User: The target is large ribosomal subunit protein uL23 from Methylobacillus flagellatus.

Target sequence: MSALSTQERLLQVILAPQITEKATRVADKYQQIAFRVRTDATKPEIKAAVELVFKVEVDSVTVVNVGGKVKRAGRTFGRRKDWKKAYVSLKPGQEINFAAGE

Starting antibody Fv, numbered sequentially along each chain: VH: EVQLVESGGGLVQPGGSLRLSCAASGFTFSKYWMNWVRQAPGKGLEWVGEIRNKANSYTTHYAESVKGRFTISRDDSKNSLYLQMNSLKTEDTAVYYCARLYQNDDYDNYNERRMGPWGQGTTVTVSS VL: DIVMTQTPLSLSVTPGQPASISCKSSQSVVDSDGFLKLNWVLQKPGQSPQRLIYEALMRSSGVPDRFSGSGSGTDFTLKISRVEAEDVGVYYCMQYLDPPTFGQGTKLEIK

Here is the predicted structure of the unmutated complex.
């Protein structure tokens, strides 16, 4: 359905943030955050989507395909489907704070 | 547009049986894990059970309060979800909703934001 | 089962003012891949429930941007930056890491 606006398409790109390593510094001082994203999303779309949703400036986006894992929780058997992961680096002075709990 | 329509509710005596149906449209029903949720009069929401998709062998899980009495099934060719309720008790009186309650782990990324509203519900009254 | 505790249980707000609802879980609702298995659901008067927020942080389609979710681990918050008349209803948090469980609900009313 073509009822979706450009803004609405961008709101569909970011599926979930991954909380495992929220502010890992690798080679420089930029905050890097991982997201699960739509498999058909492009790097420009991911950059625009993060900037729209979180009101931040993005420096770079790297994508990787992740193989699904078999779940071993007792009553919750299953396998996560293969998915696309985006590593999003923010420009200096930018941050996304998911753990604000407060 | 996504629609879920429950039917089959009614008045039944304790110990009786009733079968609820849920007709789905506007999405690829066969890909999703489906759930039943109920709400007793004036009370909050209570999960009843789930049935997973074919990729997860149609596995079912139930709340302890209904285990052994309720059976969830689905027919992907008819886009339909079912709840067979046996040995009904007065505490089973509730509005019953079918729902895409949450995104399943074998997630189809295309549909995450379009997990729309639940069904409108069907009322089950268990009374003598 | 994971117990979900909501505070407050009722909330009366002047239109245009912010609102905040807390949801605490008895144990972490973060899965082994780092995803937050928590949704926020709104049931408006006389209507069936509808999802507002998924994965703790993400707005569902059609949900206004005045709604936001935050939190991690065991502590989660739903905020409404400027309450409007159509926001009345009962708000539930729900976890789905284990068998799904709901909070008690928070009734939002307009003063």
């Amino acid at each position: 359905m073509s009822a979706l606006s450009t803004q609405e398409r961008l709101l569909q790109v970011i599926l979930a943030p991954q909380i495992t390593e929220k502010a890992t510094r690798v080679a420089d001082k930029y905050q890097q955050i991982a997201f699960r994203v739509r498999t058909d999303a492009t790097k420009p779309e991911i950059k625009a989507a993060v900037e729209l949703v979180f009101k931040v400036e993005v420096d770079s986006v790297t994508v990787v395909n992740v193989g699904g894992k078999v779940k071993r929780a007792g009553r919750t058997f299953g396998r996560r489907k293969d998915w696309k992961k985006a590593y999003v680096s923010l420009k200096p002075g930018q941050e996304i704070n998911f753990a604000a709990g407060e | 547009e996504v629609q879920l329509v429950e039917s089959g509710g009614g008045l039944v005596q304790p110990g009786g049986s009733l079968r609820l149906s849920c007709a789905a449209s506007g999405f690829t029903f066969s890909k999703y894990w489906m759930n039943w949720v109920r709400q007793a009069p004036g009370k909050g929401l209570e999960w009843v059970g789930e049935i997973r998709n074919k990729a997860n062998s149609y596995t079912t899980h139930y709340a302890e309060s209904v285990k052994g009495r309720f059976t969830i099934s689905r027919d992907d060719s008819k886009n339909s979800l079912y709840l067979q309720m046996n040995s009904l008790k007065t505490e089973d009186t509730a509005v019953y909703y079918c729902a895409r309650l949450y995104q399943n782990d074998d997630y189809d990324n295309y549909n995450e934001r379009r997990m729309g509203p639940w069904g409108q519900g069907t009322t089950v009254t268990v009374s003598s | 089962d994971i117990v979900m505790t909501q505070t407050p249980l009722s909330l009366s707000v002047t239109p245009g003012q912010p609102a905040s609802i807390s949801c605490k879980s008895s144990q972490s609702v973060v899965d082994s891949d780092g995803f937050l298995k928590l949704n926020w659901v709104l049931q408006k008067p006389g209507q069936s429930p509808q999802r507002l927020i998924y994965e703790a942080l993400m707005r569902s389609s059609g949900v206004p941007d005045r709604f936001s979710g935050s939190g991690s681990g065991t502590d989660f918050t739903l905020k409404i930056s400027r309450v409007e008349a159509e926001d009345v209803g009962v708000y539930y948090c729900m976890q789905y890491l284990d068998p799904p469980t709901f909070g008690q609900g928070t009734k939002l009313e307009i003063k």

Expert: All structures, and every verdict on whether binding rises, falls or holds, are computed rather than measured.

User: Tell me what heavy-chain Lys31 to Val, Asp106 to Arg and Glu112 to Pro do to affinity.

Expert: They lower predicted affinity sharply. Of the original residues, only Asp106 reaches the target, grazing its Lys81, and the mutant cannot be placed reliably. Arginine might repel that lysine, or proline might distort CDR-H3, but neither effect is isolated.

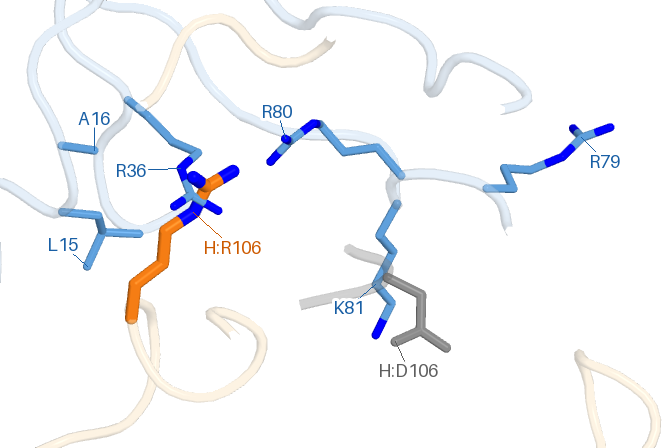
Heavy-chain Asp106 to Arg is overlaid on the earlier pose, with the old side chain gray, the new one orange and target residues, including Arg79, Arg80 and Lys81, blue. In every panel, a dashed line is a polar contact in that particular model; some don't hold up in repeat predictions, and the text doesn't count them.

User: Are heavy-chain Lys31 to Asp and Asn109 to Asp, with light-chain Pro99 to Leu, an upgrade over the reference?

Expert: No, they are a predicted sideways move. Heavy-chain Asn109 rests against target Arg38 and hydrogen-bonds to Thr39, whereas aspartate only brushes Arg38. Neither of the other new residues makes a lasting contact, and light-chain Asp33 loses its salt bridge to target Lys69. The starting design remains the reference.

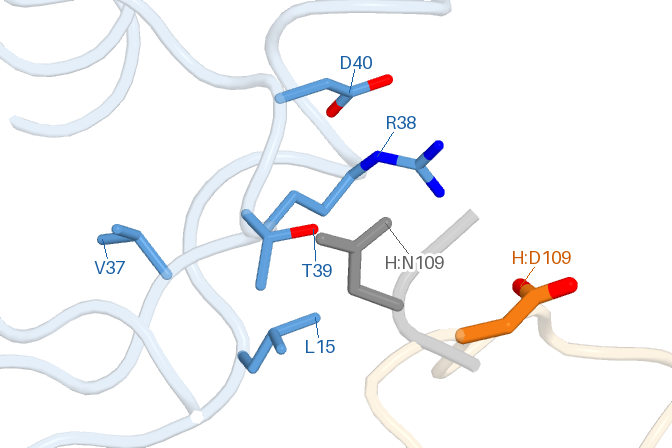
Heavy-chain Asn109 to Asp is shown with target Arg38, Thr39 and Asp40.

User: How do heavy-chain Glu112 to Tyr and Arg114 to Asn, with light-chain Gly34 to Tyr, affect the thermodynamic favourability of binding?

Expert: It is essentially unaffected in the prediction. Heavy-chain Tyr112 gains packing against target Leu15, while position 114 stays uninvolved. Light-chain Tyr34 meets target Gln18 and keeps glycine's backbone hydrogen bond to Ile19. The pose shifts, and the added contacts bring no net benefit.

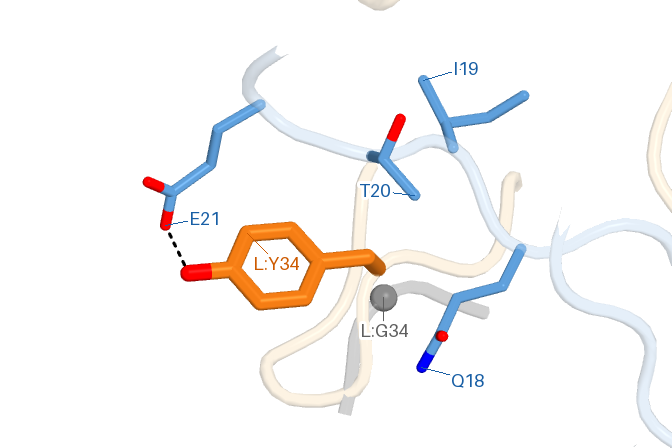
Light-chain Gly34 to Tyr is shown with target Gln18 and Ile19.

User: Would you expect light-chain Met58 to Ser to help the antibody engage the target?

Expert: No, it is expected to hinder engagement severely. This CDR-L2 methionine lies against target Ile14 and Pro17, and with serine no dependable binding mode emerges. A short polar side chain probably cannot cover that hydrophobic patch.

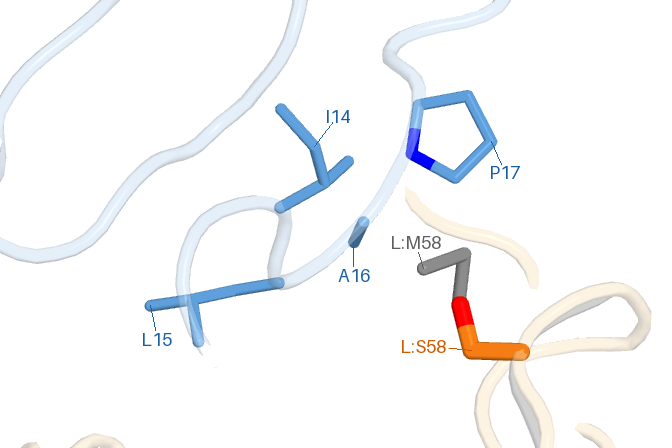
Light-chain Met58 to Ser is overlaid on the earlier pose beside target Ile14 and Pro17.

User: Does light-chain Leu97 to Tyr tend to improve or spoil binding?

Expert: It seems to do neither in the model. The CDR-L3 leucine has no lasting contact. Tyrosine brings a backbone hydrogen bond with target Thr76, perhaps offset by the loss of the salt bridge between light-chain Asp33 and target Lys69.

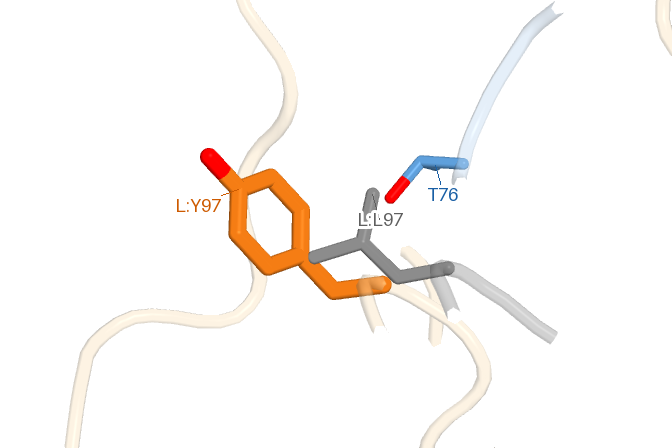
Light-chain Leu97 to Tyr is shown with target Thr76.

User: Tell me what heavy-chain Arg52 to Tyr, with light-chain Asp33 to Tyr and Pro99 to Asp, does to affinity.

Expert: Predicted affinity falls steeply, and the mutant's placement is uncertain. Heavy-chain Arg52 and light-chain Pro99 only skim the target loop around Arg75. Light-chain Asp33, in CDR-L1, forms salt bridges with target Lys69 and Arg80, so removing its charge is a plausible cause, though not an isolated one.

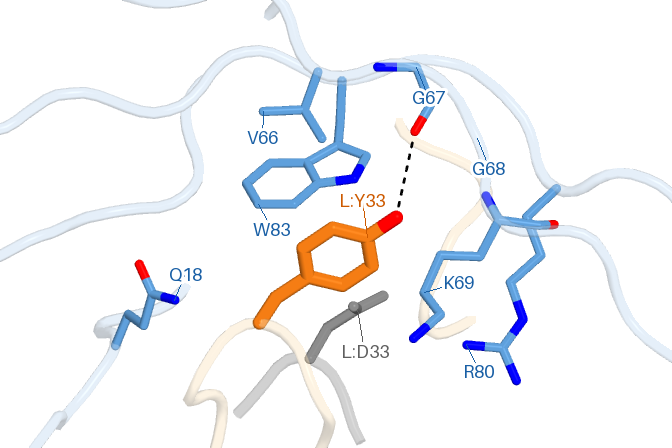
Light-chain Asp33 to Tyr is shown with target Gln18, Lys69 and Arg80.

User: Is light-chain Phe35 to Val an upgrade?

Expert: No, it is a large predicted downgrade. This CDR-L1 ring nestles among target Ala16, Pro17, Gln18, Arg36 and Trp83. The mutant finds no convincing pose, probably because valine is too small to span that surface.

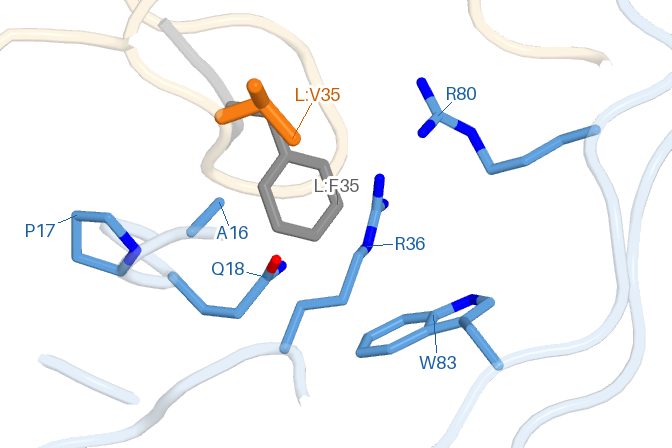
Light-chain Phe35 to Val is shown with target Pro17, Arg36 and Trp83.

User: How do light-chain Ser32 to Asp, Ala56 to Phe and Leu97 to Val affect the favourability of binding?

Expert: It goes up in the prediction, and this mutant becomes the reference. Ala56 in CDR-L2 has no lasting contact, but phenylalanine reaches target Pro17, Ile19 and Phe98. Covering those hydrophobic residues may account for the gain, although the substitutions come together. Light-chain Val97 grazes target Arg75, and the new aspartate has no steady partner. Elsewhere, light-chain Leu57 gains packing against target Phe54, as does light-chain Asp33 against target Arg80.

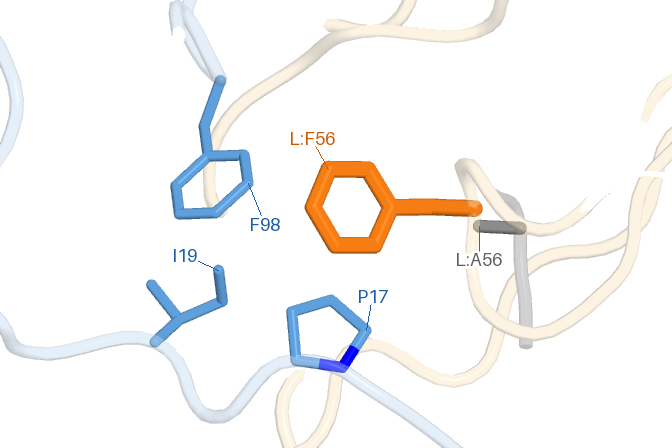
Light-chain Ala56 to Phe is shown with target Pro17, Ile19 and Phe98.

User: Would you expect heavy-chain Thr59 to Gly and Tyr110 to Trp, with light-chain Glu55 to Asp, to help engagement?

Expert: No, they are expected to hinder it greatly. Tyr110 in CDR-H3 touches target Leu15 and Arg38 and hydrogen-bonds to Thr39. Tryptophan loses the hydrogen bonding and lies against target Glu8, Gln12 and Arg38. Heavy-chain position 59 stays out of contact, and light-chain position 55 still meets target Ala16. A new salt bridge from light-chain Asp32 to target Lys71 does not compensate, and no single substitution can be blamed.

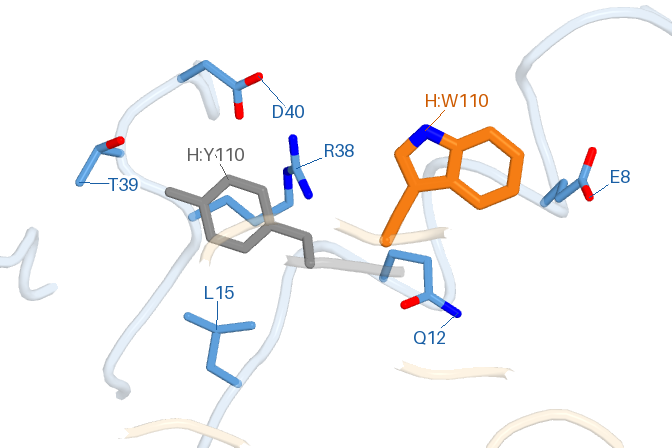
Heavy-chain Tyr110 to Trp is shown with target Glu8, Gln12, Arg38 and Thr39.

User: Do heavy-chain Tyr110 to Phe and Arg113 to Leu, with light-chain Phe56 to Trp, tend to improve or spoil binding?

Expert: They are predicted to do neither. Tryptophan covers the same target Pro17, Ile19 and Phe98 as phenylalanine. Both heavy-chain positions let go of the target, including its Leu15, while heavy-chain Asp106 settles against target Lys81. This suggests the tyrosine's hydrogen bonds are dispensable.

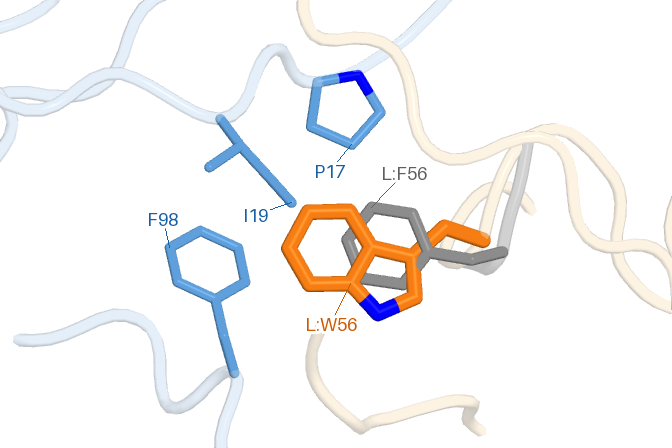
Light-chain Phe56 to Trp is shown with target Pro17, Ile19 and Phe98.

User: Tell me what light-chain Phe56 to Asn does to affinity.

Expert: It lowers predicted affinity. The small polar asparagine gives up the ring's contacts with target Pro17, Ile19 and Phe98, and light-chain Leu57 parts from target Phe54. As a lone substitution, it supports the idea that the ring contributes.

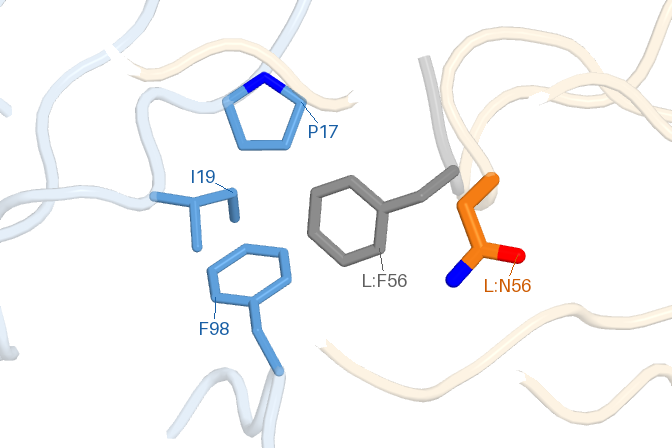
Light-chain Phe56 to Asn is shown with target Pro17, Ile19 and Phe98.

User: Is heavy-chain Arg113 to Leu alone an upgrade?

Expert: No, it is modelled as a sideways move. The arginine leans on target Leu15 and hydrogen-bonds to its backbone, but also sits near the positive target Arg36. Leucine has no lasting contact, so lost attraction and relieved repulsion may cancel.

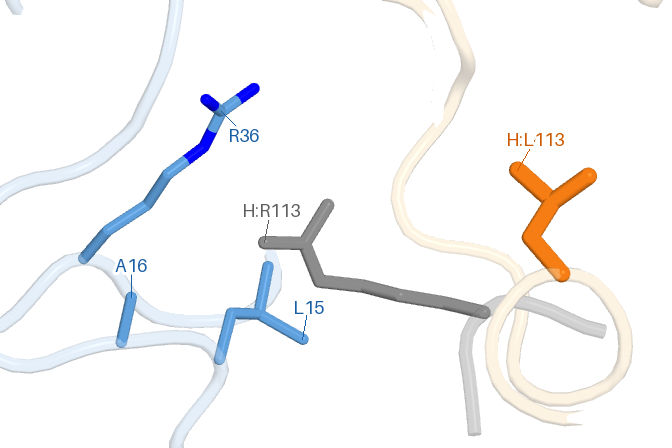
Heavy-chain Arg113 to Leu is shown with target Leu15 and Arg36.

User: How does light-chain Phe56 to Arg affect the favourability of binding?

Expert: It goes down in the prediction. Arginine still reaches target Phe98 but loses Pro17 and Ile19. Length alone seems insufficient for a patch that suits a broad, hydrophobic ring.

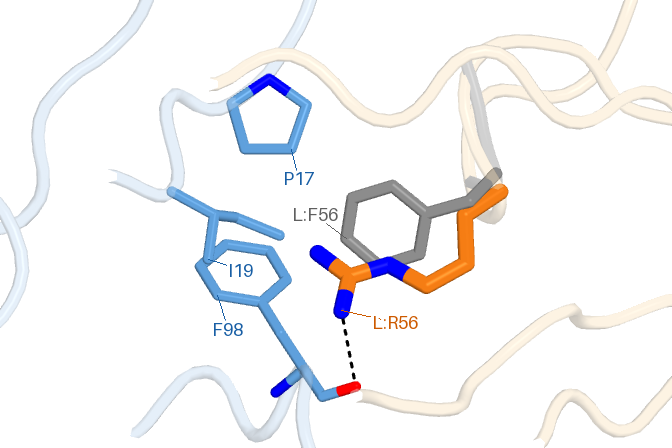
Light-chain Phe56 to Arg is shown with target Pro17, Ile19 and Phe98.

User: Would you expect heavy-chain Arg52 to Tyr, with light-chain Asp33 to Gly and Phe35 to Leu, to help engagement?

Expert: No, they are expected to hinder it badly, leaving no trustworthy pose. Heavy-chain Arg52 merely brushes target Phe77. The light-chain substitutions remove both the charge that pairs with target Lys69 and Arg80 and the ring beside target Pro17 and Trp83. Either loss could matter, and their shares cannot be separated.

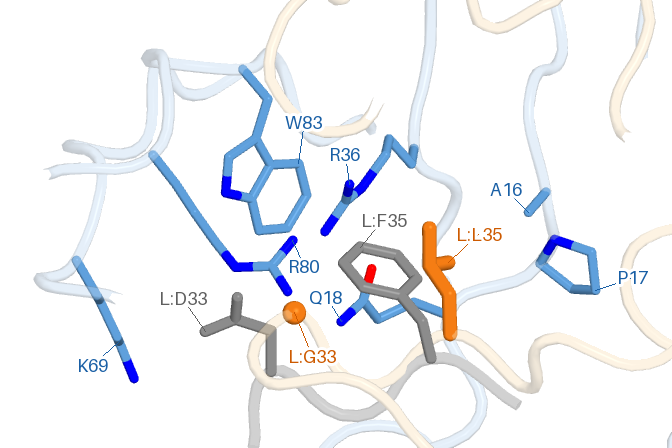
Light-chain Phe35 to Leu and Asp33 to Gly are shown with target Pro17, Lys69, Arg80 and Trp83.

User: Does heavy-chain Asn109 to Asp alone tend to improve or spoil binding?

Expert: It improves predicted binding and joins the reference. In this background neither residue holds a target contact, so contacts do not explain the gain. Long-range attraction to the basic target surface is possible, but the same substitution gives no net gain in the earlier combination, so context may matter.

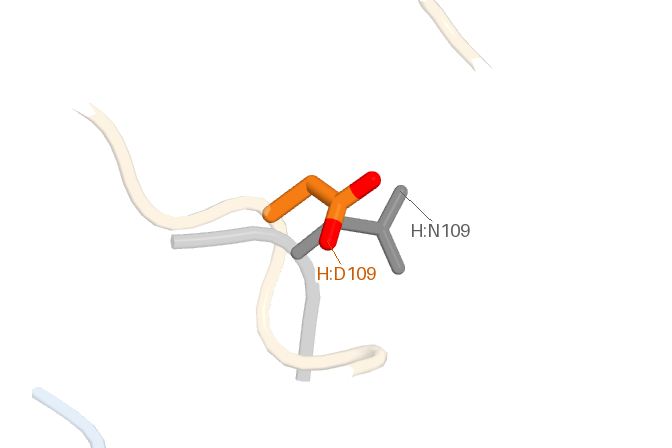
Heavy-chain Asn109 to Asp is shown with no target residue close enough to draw.

User: Tell me what heavy-chain Asn111 to Glu, with light-chain Val30 to Leu and Pro99 to Leu, does to affinity.

Expert: Predicted affinity rises, and all three enter the reference. Light-chain Leu30 reaches target Ile19, which the shorter valine does not. Light-chain position 99 meets target Arg75 before and after, while heavy-chain position 111 stays free. Light-chain Asp32 gains a salt bridge to target Arg80, which no longer lies near the like-charged light-chain Lys37. Packing and charge may both contribute.

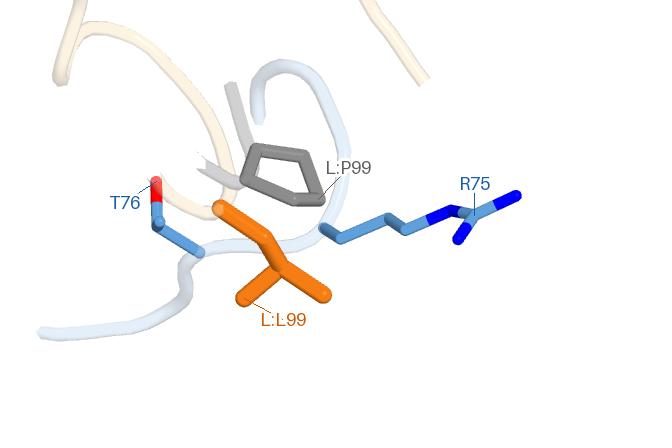
Light-chain Pro99 to Leu is shown with target Arg75 and Thr76.

User: Is heavy-chain Tyr110 to Gln, with light-chain Asp98 to Ser and Leu99 to Trp, an upgrade?

Expert: No, it is a predicted sideways move. Glutamine keeps tyrosine's packing against target Arg38 but not the backbone hydrogen bond. Light-chain position 98 still grazes target Arg75, and position 99 still rests on it. Target Lys71 swaps its salt-bridge partner from heavy-chain Asp105 to light-chain Asp32, and light-chain Tyr96 gains a backbone hydrogen bond with target Arg75. These exchanges appear to balance.

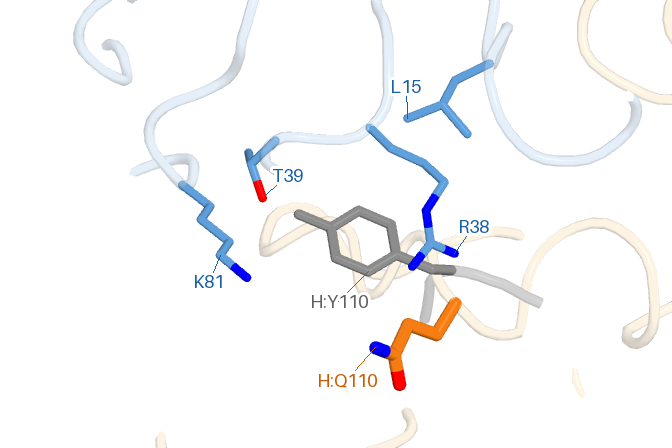
Heavy-chain Tyr110 to Gln is shown with target Leu15, Arg38 and Thr39.

User: Which design is best overall, and what does this target want from a binder?

Expert: The best design is: VH: EVQLVESGGGLVQPGGSLRLSCAASGFTFSKYWMNWVRQAPGKGLEWVGEIRNKANSYTTHYAESVKGRFTISRDDSKNSLYLQMNSLKTEDTAVYYCARLYQNDDYDDYEERRMGPWGQGTTVTVSS VL: DIVMTQTPLSLSVTPGQPASISCKSSQSVLDDDGFLKLNWVLQKPGQSPQRLIYEFLMRSSGVPDRFSGSGSGTDFTLKISRVEAEDVGVYYCMQYVDLPTFGQGTKLEIK

It carries heavy-chain Asn109 to Asp and Asn111 to Glu, plus light-chain Val30 to Leu, Ser32 to Asp, Ala56 to Phe, Leu97 to Val and Pro99 to Leu. Its predicted binding is far better than the starting design's, with moderate confidence in the modelled interface.

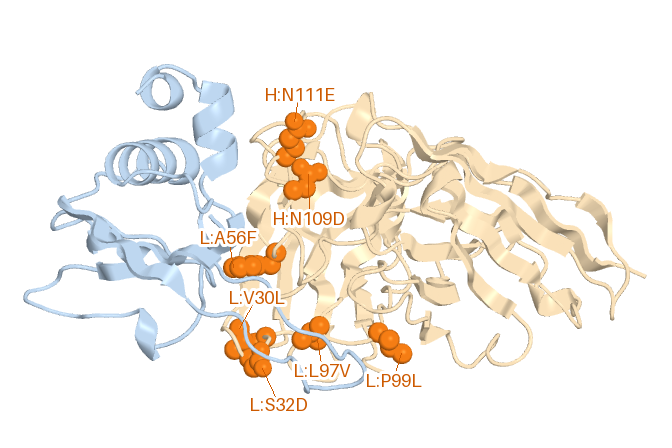
The whole complex is shown with the target pale blue, the antibody pale orange and side chains that differ from the start as orange spheres.

The predictions favour hydrophobic cover over target Ile14, Pro17, Ile19 and Phe98. The light chain supplies it through Phe35, Met58 and an aromatic ring at position 56, supported by Leu30, Leu36 and Leu57. They also favour acidic side chains facing the target's basic residues. Light-chain Asp32 and Asp33 pair with target Arg80, and Asp33 also with Lys69, while heavy-chain Asp105 and Asp108 pair with target Lys71 and Arg36 respectively.

Heavy-chain position 113 and light-chain position 97 look more forgiving. The predictions argue against shrinking light-chain Phe35 or Met58, against polar or charged residues at light-chain position 56 and, on evidence from combined substitutions only, against removing the charge of light-chain Asp33.